The binder covered a largely hydrophobic surface on a DUF1963 domain-containing protein from Bacillaceae. Leucines, isoleucines and aromatic rings from the target's strands, short helices and loops formed most of this patch, with a glycine-rich loop and the more polar N-terminus alongside. All structures and effects on binding described here were computed, not measured.

Target sequence: MDYQPVTSGDYRFEKIFSEDIDWEEIVDEENNTELGELYDDLCKDQGHKIGGYPFFTQTDPREWEEKYQQHDILLLQIDTDDSLNIMWGDSGVANFFIKKEDLLNLDFSNVIYNWDCY

Starting binder sequence: QNFSDFGFSEKEYEKILAKIAKLAEKFVPKAKSFELRQPLKKEDSYLTLIISPKDKTKKIRKEYYKDLN

Backbone model:
């Protein structure tokens, strides 16, 4: 199944969910699993992908850079991958974002990107 | 906005992959190709990307992309 809901690292996450949700609530006492951990496991946010919502090891740069908030579309995520000798610092990830209009016109001249690590 | 919502044809996806490959070329120097896992359902929100190394003995095949997260 290749459906992905908004990931917890996306800057829009808290706007989509109610402030009343306790993401630290224990929902599996046997493994001491928090609701947020379960949500992240179900999202499958890591890996190489086109589209969906990003994984970050740090904060989504679109949160503080308003000029980047029009870049709503995750064009490409490239994760750390030992098989290809891809390493983003300390096991990080890179993300490329594009505006909807630019994608529809196949215009990649204004793509922004970010990489981060632990 | 889901990628599947744009209704790109298979040829349009090929063009997108070519442009993505150009964009990523300096960051994935060992990549031979980028391959999409085709969407199985209309509600799919992303496409798993398989990045193949230049050395085929490392054996990244299309059938493995179904198992990638």
């Amino acid at each position: 199944m290749d459906y992905q809901p908004v990931t917890s690292g996306d800057y829009r996450f808290e706007k989509i969910f109610s402030e009343d949700i306790d993401w630290e609530e224990i929902v599996d006492e046997e493994n001491n699993t928090e609701l947020g951990e379960l949500y992240d496991d179900l999202c499958k946010d890591q890996g190489h992908k086109i589209g969906g919502y990003p994984f970050f090891t740090q904060t989504d740069p679109r949160e503080w850079e308003e000029k980047y908030q029009q870049h709503d579309i995750l064009l490409l995520q490239i994760d750390t991958d030992d098989s290809l000798n891809i390493m983003w610092g300390d096991s990080g990830v890179a993300n490329f974002f594009i505006k909807k209009e630019d994608l529809l016109n196949l215009d990649f001249s204004n793509v922004i990107y970010n990489w981060d690590c632990y | 906005q889901n990628f599947s919502d744009f209704g790109f044809s298979e040829k349009e996806y090929e063009k997108i992959l070519a442009k993505i490959a150009k964009l990523a070329e300096k960051f994935v120097p060992k990549a031979k190709s980028f391959e999409l896992r085709q969407p199985l359902k209309k509600e799919d929100s992303y496409l798993t990307l398989i990045i193949s190394p230049k050395d085929k003995t490392k054996k990244i095949r299309k059938e493995y992309y179904k198992d990638l997260n």

The 69-residue minibinder began with its N-terminal loop and first helix against the hydrophobic patch, and its second strand hydrogen-bonded to the backbone of the target's H48 to G52 loop. Each candidate carried several binder edits and was compared with the parent sequence, the best design up to that point.

## Candidate 1

With F8->H, Y46->F, L47->F and N69->D, interaction with the target was predicted to be disfavoured. No reliable pose emerged, so the new contacts were unknown. In the parent sequence, binder F8 had touched target L103, while binder Y46 and L47 lay along the target's glycine-rich loop. Disturbing either region could have mattered, and the starting design stayed.

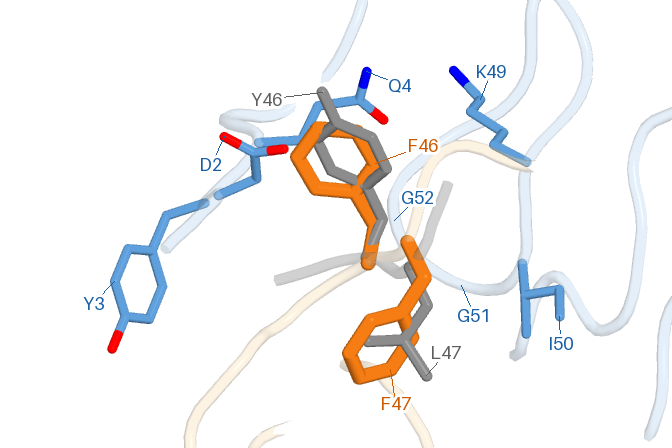
Y46->F and L47->F near target Y3, Q4 and K49 to G52, with old side chains in gray, new ones in orange and target residues in blue. Only one of the repeated predictions is pictured each time, with dashes for its possible hydrogen bonds; some don't hold up in repeat predictions, and the text doesn't count them.

## Candidate 2

The short version for F6->L, K19->E, T57->S and K58->F: likely better binding. Binder F6 had reached target I73, K100, L103 and L104, whereas leucine touched only L104. Binder E19 stayed against target F108 but gave up the lysine's hold on L106, and the other edits made no steady contact.

The pose shifted, with binder Q1 and N2 gaining hydrogen bonds to target K100 and G52. Binder D44 also left target D2, perhaps easing repulsion between like charges. All four edits entered the parent sequence.

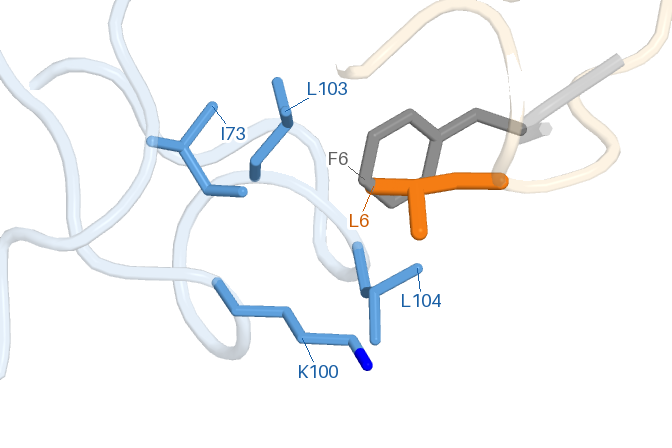
F6->L beside target I73, K100, L103 and L104.

## Candidate 3

Consider F8->H and Y65->W. Relative to the parent sequence, predicted affinity was lowered. Histidine kept the phenylalanine's contacts with target L103 and L104 and added a hydrogen bond to the L103 backbone, while binder position 65 stayed off the interface. A polar ring may suit those leucines less well, even with the extra bond. Neither edit was kept.

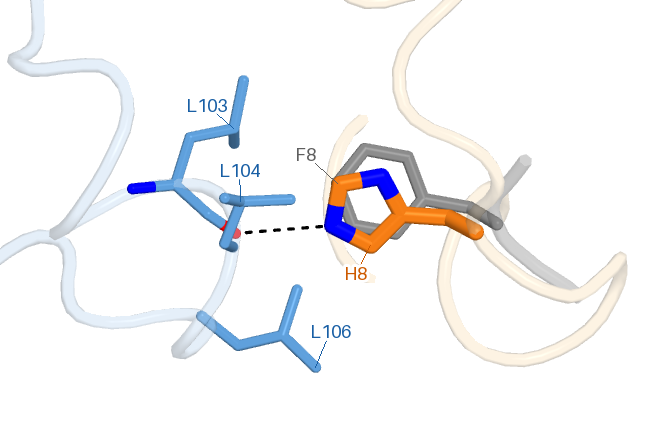
F8->H beside target L103, L104 and L106.

## Candidate 4

Predicted affinity after S45->G and D55->K: improved. Neither loop position had a steady target contact before or after, although binder A24 newly met target L76. Glycine can let a loop turn more easily, but the contacts did not explain the gain. Both edits were carried forward.

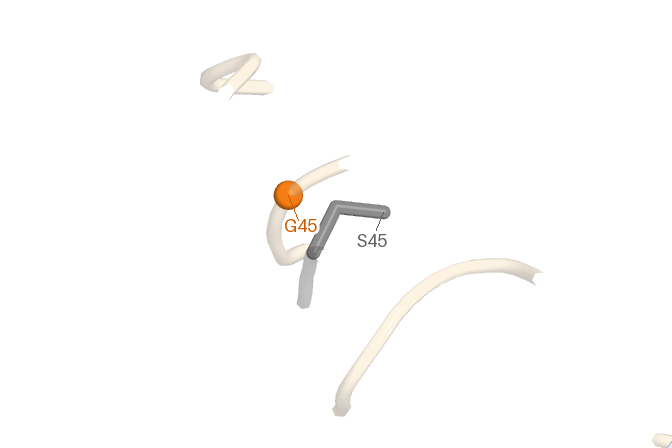
S45->G, with no target residue close enough to draw.

## Candidate 5

Under E10->V, E25->Q and Y65->P, the modelled interaction was disfavoured. None of these positions held a steady contact in either design, and binder Q1 slipped off target I73. The cause was unclear, and the parent sequence stood.

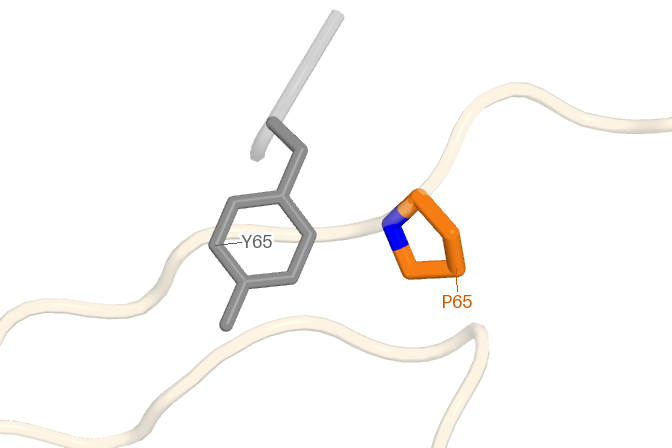
Y65->P, with the old binder laid onto the new pose and no target residue close enough to draw.

## Candidate 6

For N2->L, K15->V and E19->A, the short version was likely worse binding. Binder N2 had hydrogen-bonded to target D2 and the G52 backbone. Leucine, whose side chain cannot make such bonds, only grazed target Q4. In the helix, V15 settled against target L106 and A19 still met target F108, but the pose moved and binder Q1 lost its bond to target K100. Weaker polar anchoring of the N-terminus was a plausible cost, and the edits were dropped.

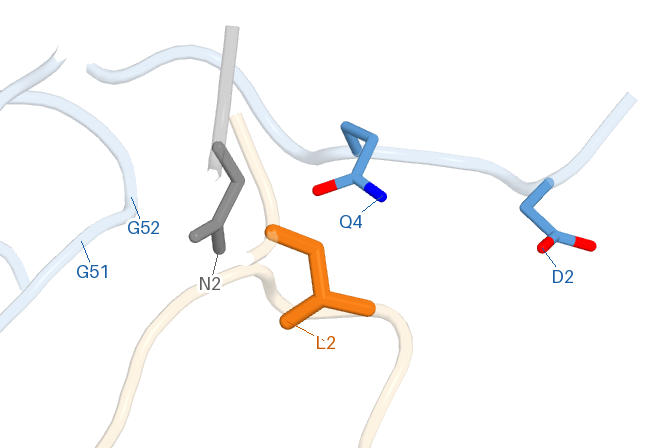
N2->L near target D2, Q4, G51 and G52.

## Candidate 7

Take F8->E, F27->V, L36->M and L49->G. Predicted affinity fell far below that of the parent sequence, and the complex could not be placed with confidence. All four original residues had made hydrophobic contacts: binder F8 with target L103 and L104, binder F27 with target I78, W88 and F96, and both leucines with target I50. Adding a charge while removing so much nonpolar bulk probably undermined the interface. Nothing was kept.

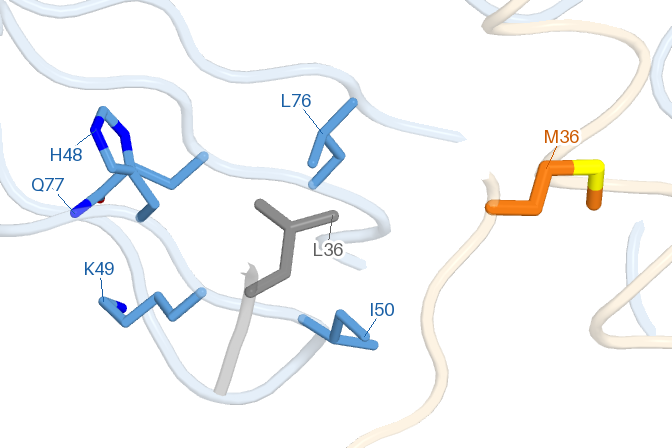
L36->M near target H48, K49, I50 and L76, with the variant laid onto the earlier pose.

## Candidate 8

Computed affinity after L6->Y, A31->V and F34->A: sharply reduced. Tyrosine spread across target I73, K100, L103 and L104, and valine rested on target L84. Alanine, however, lost the contacts binder F34 had made with target H48, I78 and L84. The pose shifted, and binder Q1 and N2 lost hydrogen bonds. Either the missing ring at 34 or the added ring at 6 could have been responsible. The parent sequence remained.

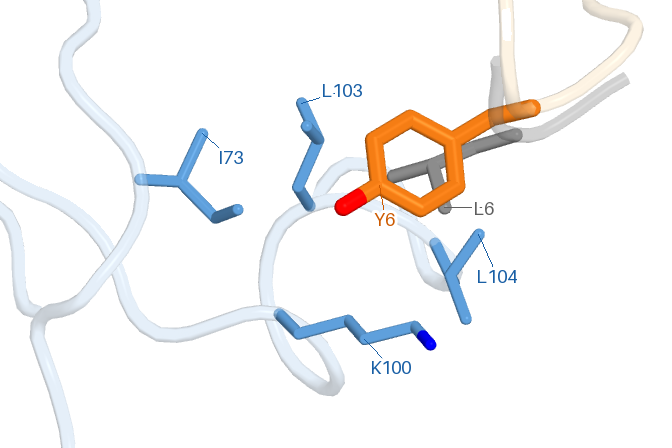
L6->Y beside target I73, K100, L103 and L104.

## Candidate 9

With Q1->L and L36->T, binding was predicted to be strongly disfavoured. Binder L1 still touched target I73 but lacked the glutamine's hydrogen bond to target K100. The smaller, more polar T36 kept target I50 while losing H48 and L76, and binder F27 and F34 came away from target I78. The packing seemed to have loosened, and both edits were discarded.

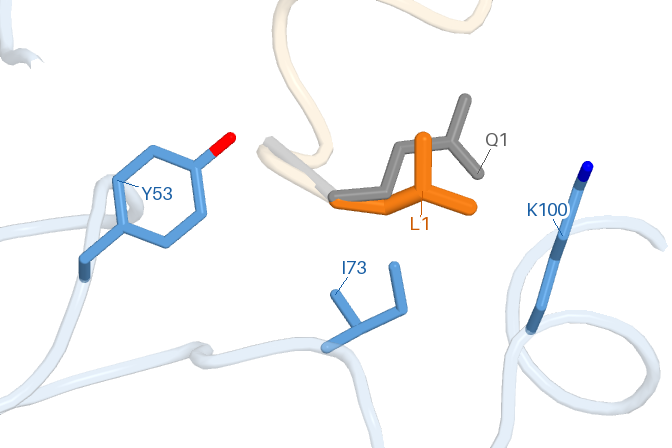
Q1->L near target Y53, I73 and K100.

## Candidate 10

In short, L6->F, F27->H, K41->D and E63->D likely meant worse binding. Phenylalanine regained its broad contacts around target I73 and L103. Binder H27 kept target F96 but traded I78 and W88 for Y113, and binder D41 let go of target Y3.

In a shifted pose, binder D63 formed a salt bridge with target K49 and backbone bonds with target I50 and G52, while binder Q1 and N2 lost hydrogen bonds. As in candidate 8, a ring at position 6 coincided with a displaced N-terminus. The edits were not retained.

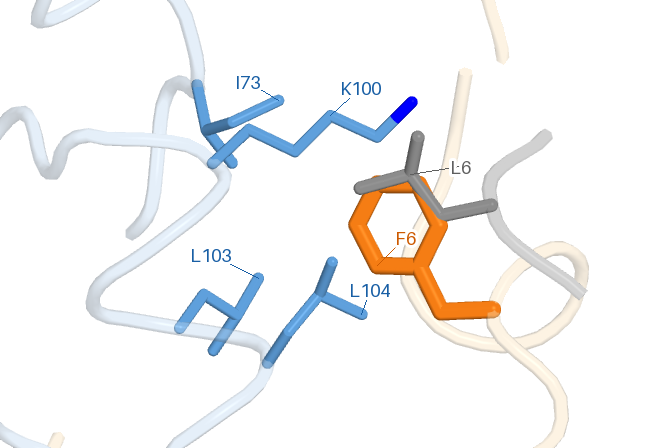
L6->F beside target I73, K100, L103 and L104.

## Candidate 11

Consider I20->W, A24->G and V28->Y. Against the parent sequence, expected affinity was greatly lowered, with no dependable pose. Binder I20 had sat on target I50, L75 and L76, binder A24 on target L76, and binder V28 on target I86. Large rings may have crowded this face, and glycine tends to destabilise helices. None of the edits survived.

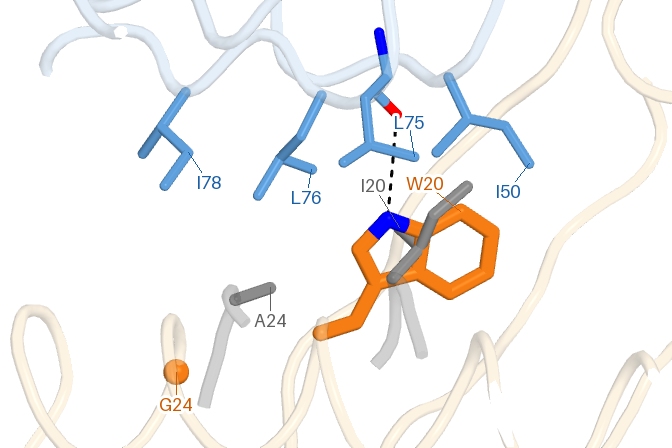
I20->W and A24->G near target I50, L75, L76 and I78.

## Candidate 12

Predicted affinity after F3->L, E10->V and S52->N: greatly improved. Binder F3 had touched target I50, G51, I73, L75 and L103, and leucine kept only I50 and G51. Binder Q1 exchanged its bond to target K100 for a backbone pairing with G52, while binder N2 moved from target G52 to Y3 and Q4.

The smaller side chain may have let the N-terminus settle differently. V10 and N52 made no steady contact, though indirect effects could not be excluded. All three edits joined the parent sequence.

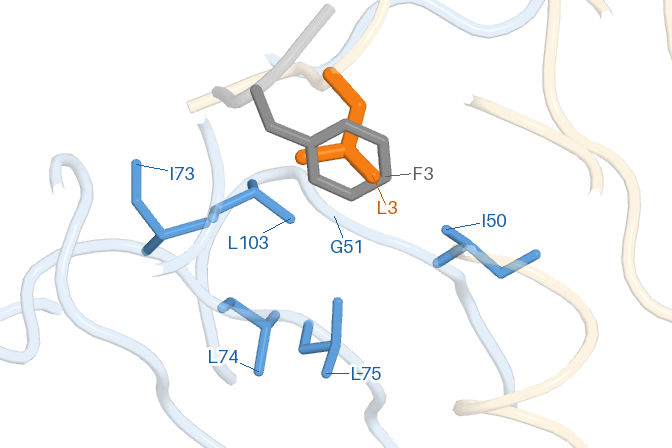
F3->L beside target I50, G51, I73, L75 and L103.

## Candidate 13

Under L23->M, V28->Y, F34->E and R37->I, the predicted interaction was heavily disfavoured. Methionine added target L75 and V111 to the existing F96 contact, but tyrosine kept only target I86, losing I78 and W88. Binder E34 put a charge against hydrophobic target L84, and binder I37 gave up the arginine's salt bridge with target D2. The pose shifted, with several plausible culprits, and the parent sequence was retained.

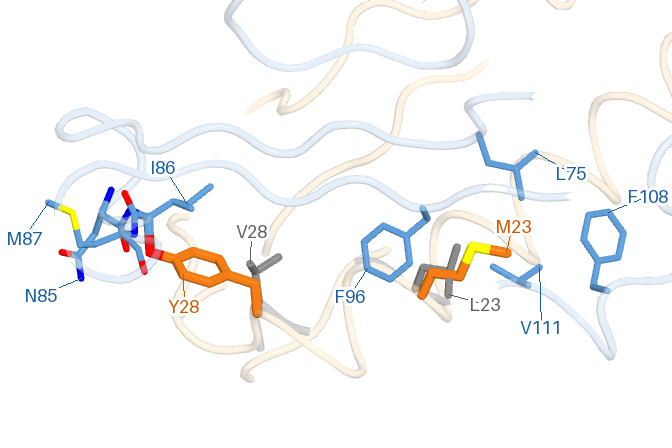
L23->M and V28->Y near target L75, I86, F96, F108 and V111.

## Candidate 14

The short version for L3->M, D5->Y, E19->D and Y65->N: likely much worse binding. Methionine kept target I50 but swapped G51 for L103. Binder D5 had hydrogen-bonded to target Y3, which the new tyrosine merely brushed. Binder D19 still met target F108, and position 65 made no steady contact. Binder Q1 also lost its pairing with target G52, suggesting an unsettled N-terminus. These edits were left behind.

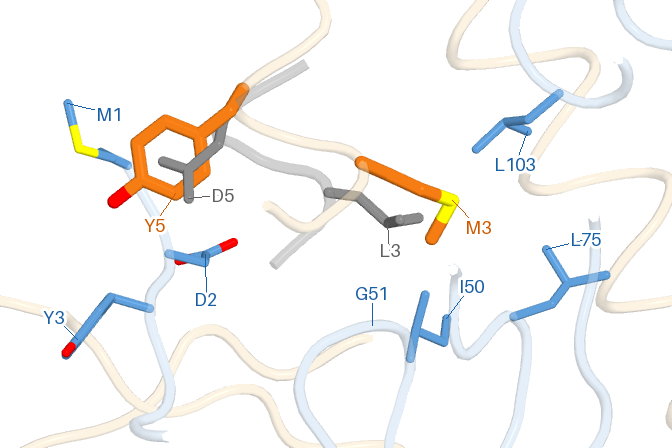
L3->M and D5->Y near target Y3, I50, G51 and L103.

## Candidate 15

Take Q1->Y, L23->F, A31->T and K42->V. Modelled affinity dropped steeply relative to the parent sequence. Tyrosine kept target G52 and I73 and added Y53, D72 and K100, while phenylalanine added target V111. Binder T31 lost the alanine's contact with target I86, and V42 stayed clear. Elsewhere, binder L3 left target I50 and binder D5 lost its bond to target Y3, so the added bulk may have displaced better contacts. No edit was adopted.

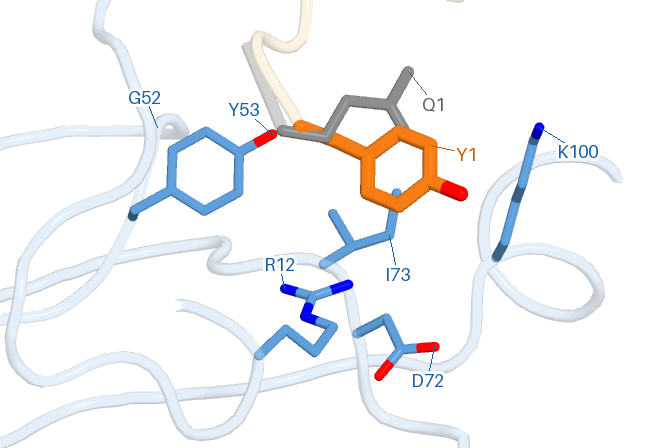
Q1->Y near target G52, Y53, D72, I73 and K100.

## Candidate 16

Expected affinity after Q1->R, I16->L, E19->D and F27->W: much reduced. Arginine abandoned target G52 and I73 for Y3, which binder D5 no longer touched. Binder I16 had spanned target L103, L106 and F108, but leucine reached only F108, a hint that shape mattered even between isomers. Binder D19 and W27 kept their predecessors' partners. The parent sequence was unchanged.

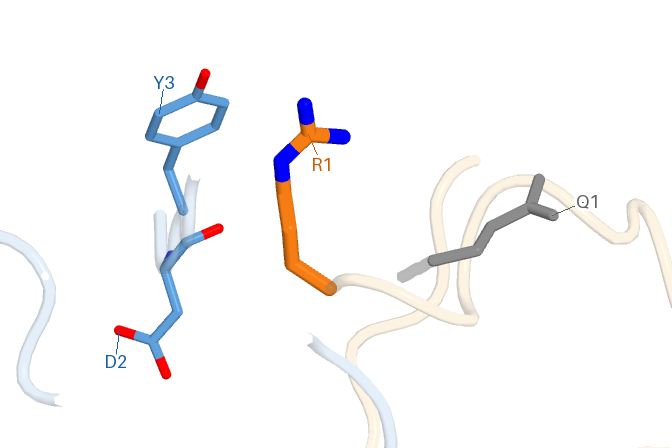
Q1->R near target D2 and Y3, with the old binder laid onto the new pose.

## Candidate 17

With E12->Y, L23->W and Q38->Y, interaction was predicted to be strongly disfavoured. Binder Y12 added hydrogen bonds to the backbone of target L103 and L104, binder W23 extended from target F96 to L75, F108 and V111, and binder Y38 stayed on target I50. Yet binder Q1 lost target G52 and I73, despite finding new polar partners. The larger rings perhaps changed how the binder sat, and they were not kept.

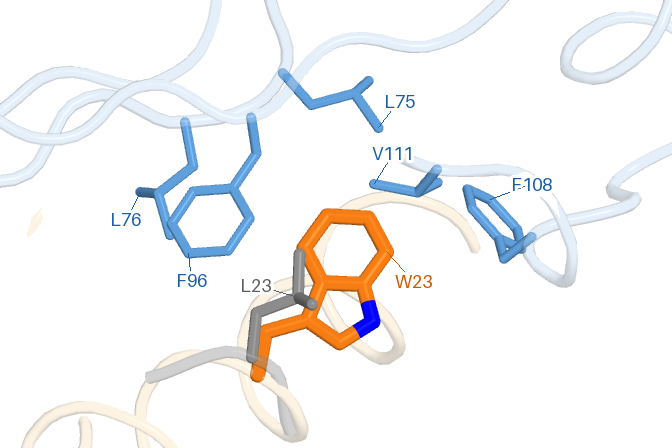
L23->W beside target L75, L76, F96, F108 and V111.

## What this target wants

The best design was candidate 12, which carried the edits of candidates 2 and 4 along with its own. It had a confidently modelled interface and was predicted to bind far better than the start.

Final binder sequence: QNLSDLGFSVKEYEKILAEIAKLAEKFVPKAKSFELRQPLKKEDGYLTLIINPKKKSFKIRKEYYKDLN

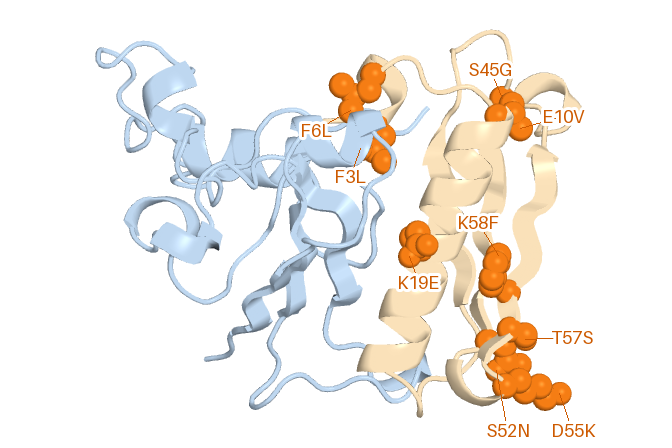
The final complex, with the target in pale blue, the binder in pale orange and side chains that differ from the start as orange spheres.

Because edits always came in groups, the preferences at single positions remained inferences. The predictions favoured leucine over aromatic rings at binder positions 3 and 6, and a polar N-terminus: binder Q1 paired with the backbone of target G52, while binder N2 and D5 hydrogen-bonded to target Q4 and Y3. Nearby, binder R37 supplied a positive charge for target D2.

Across the hydrophobic patch, they favoured aliphatic binder residues, with I16 on target L103, L106 and F108, I20 on target I50, L75 and L76, L23 on target F96, V28 on target I78, I86 and W88, and L36 on target I50. Phenylalanine suited binder positions 8, 27 and 34, facing target L103 and L104, F96 and Y113, and L84 respectively.

The predictions argued against shrinking those phenylalanines or making them polar, and against adding bulk at binder positions 20, 23 and 28. Every candidate that enlarged or lengthened L23 gained contacts there yet fared much worse. What the predictions favoured was a well-fitted hydrophobic face with the N-terminal hydrogen bonds intact.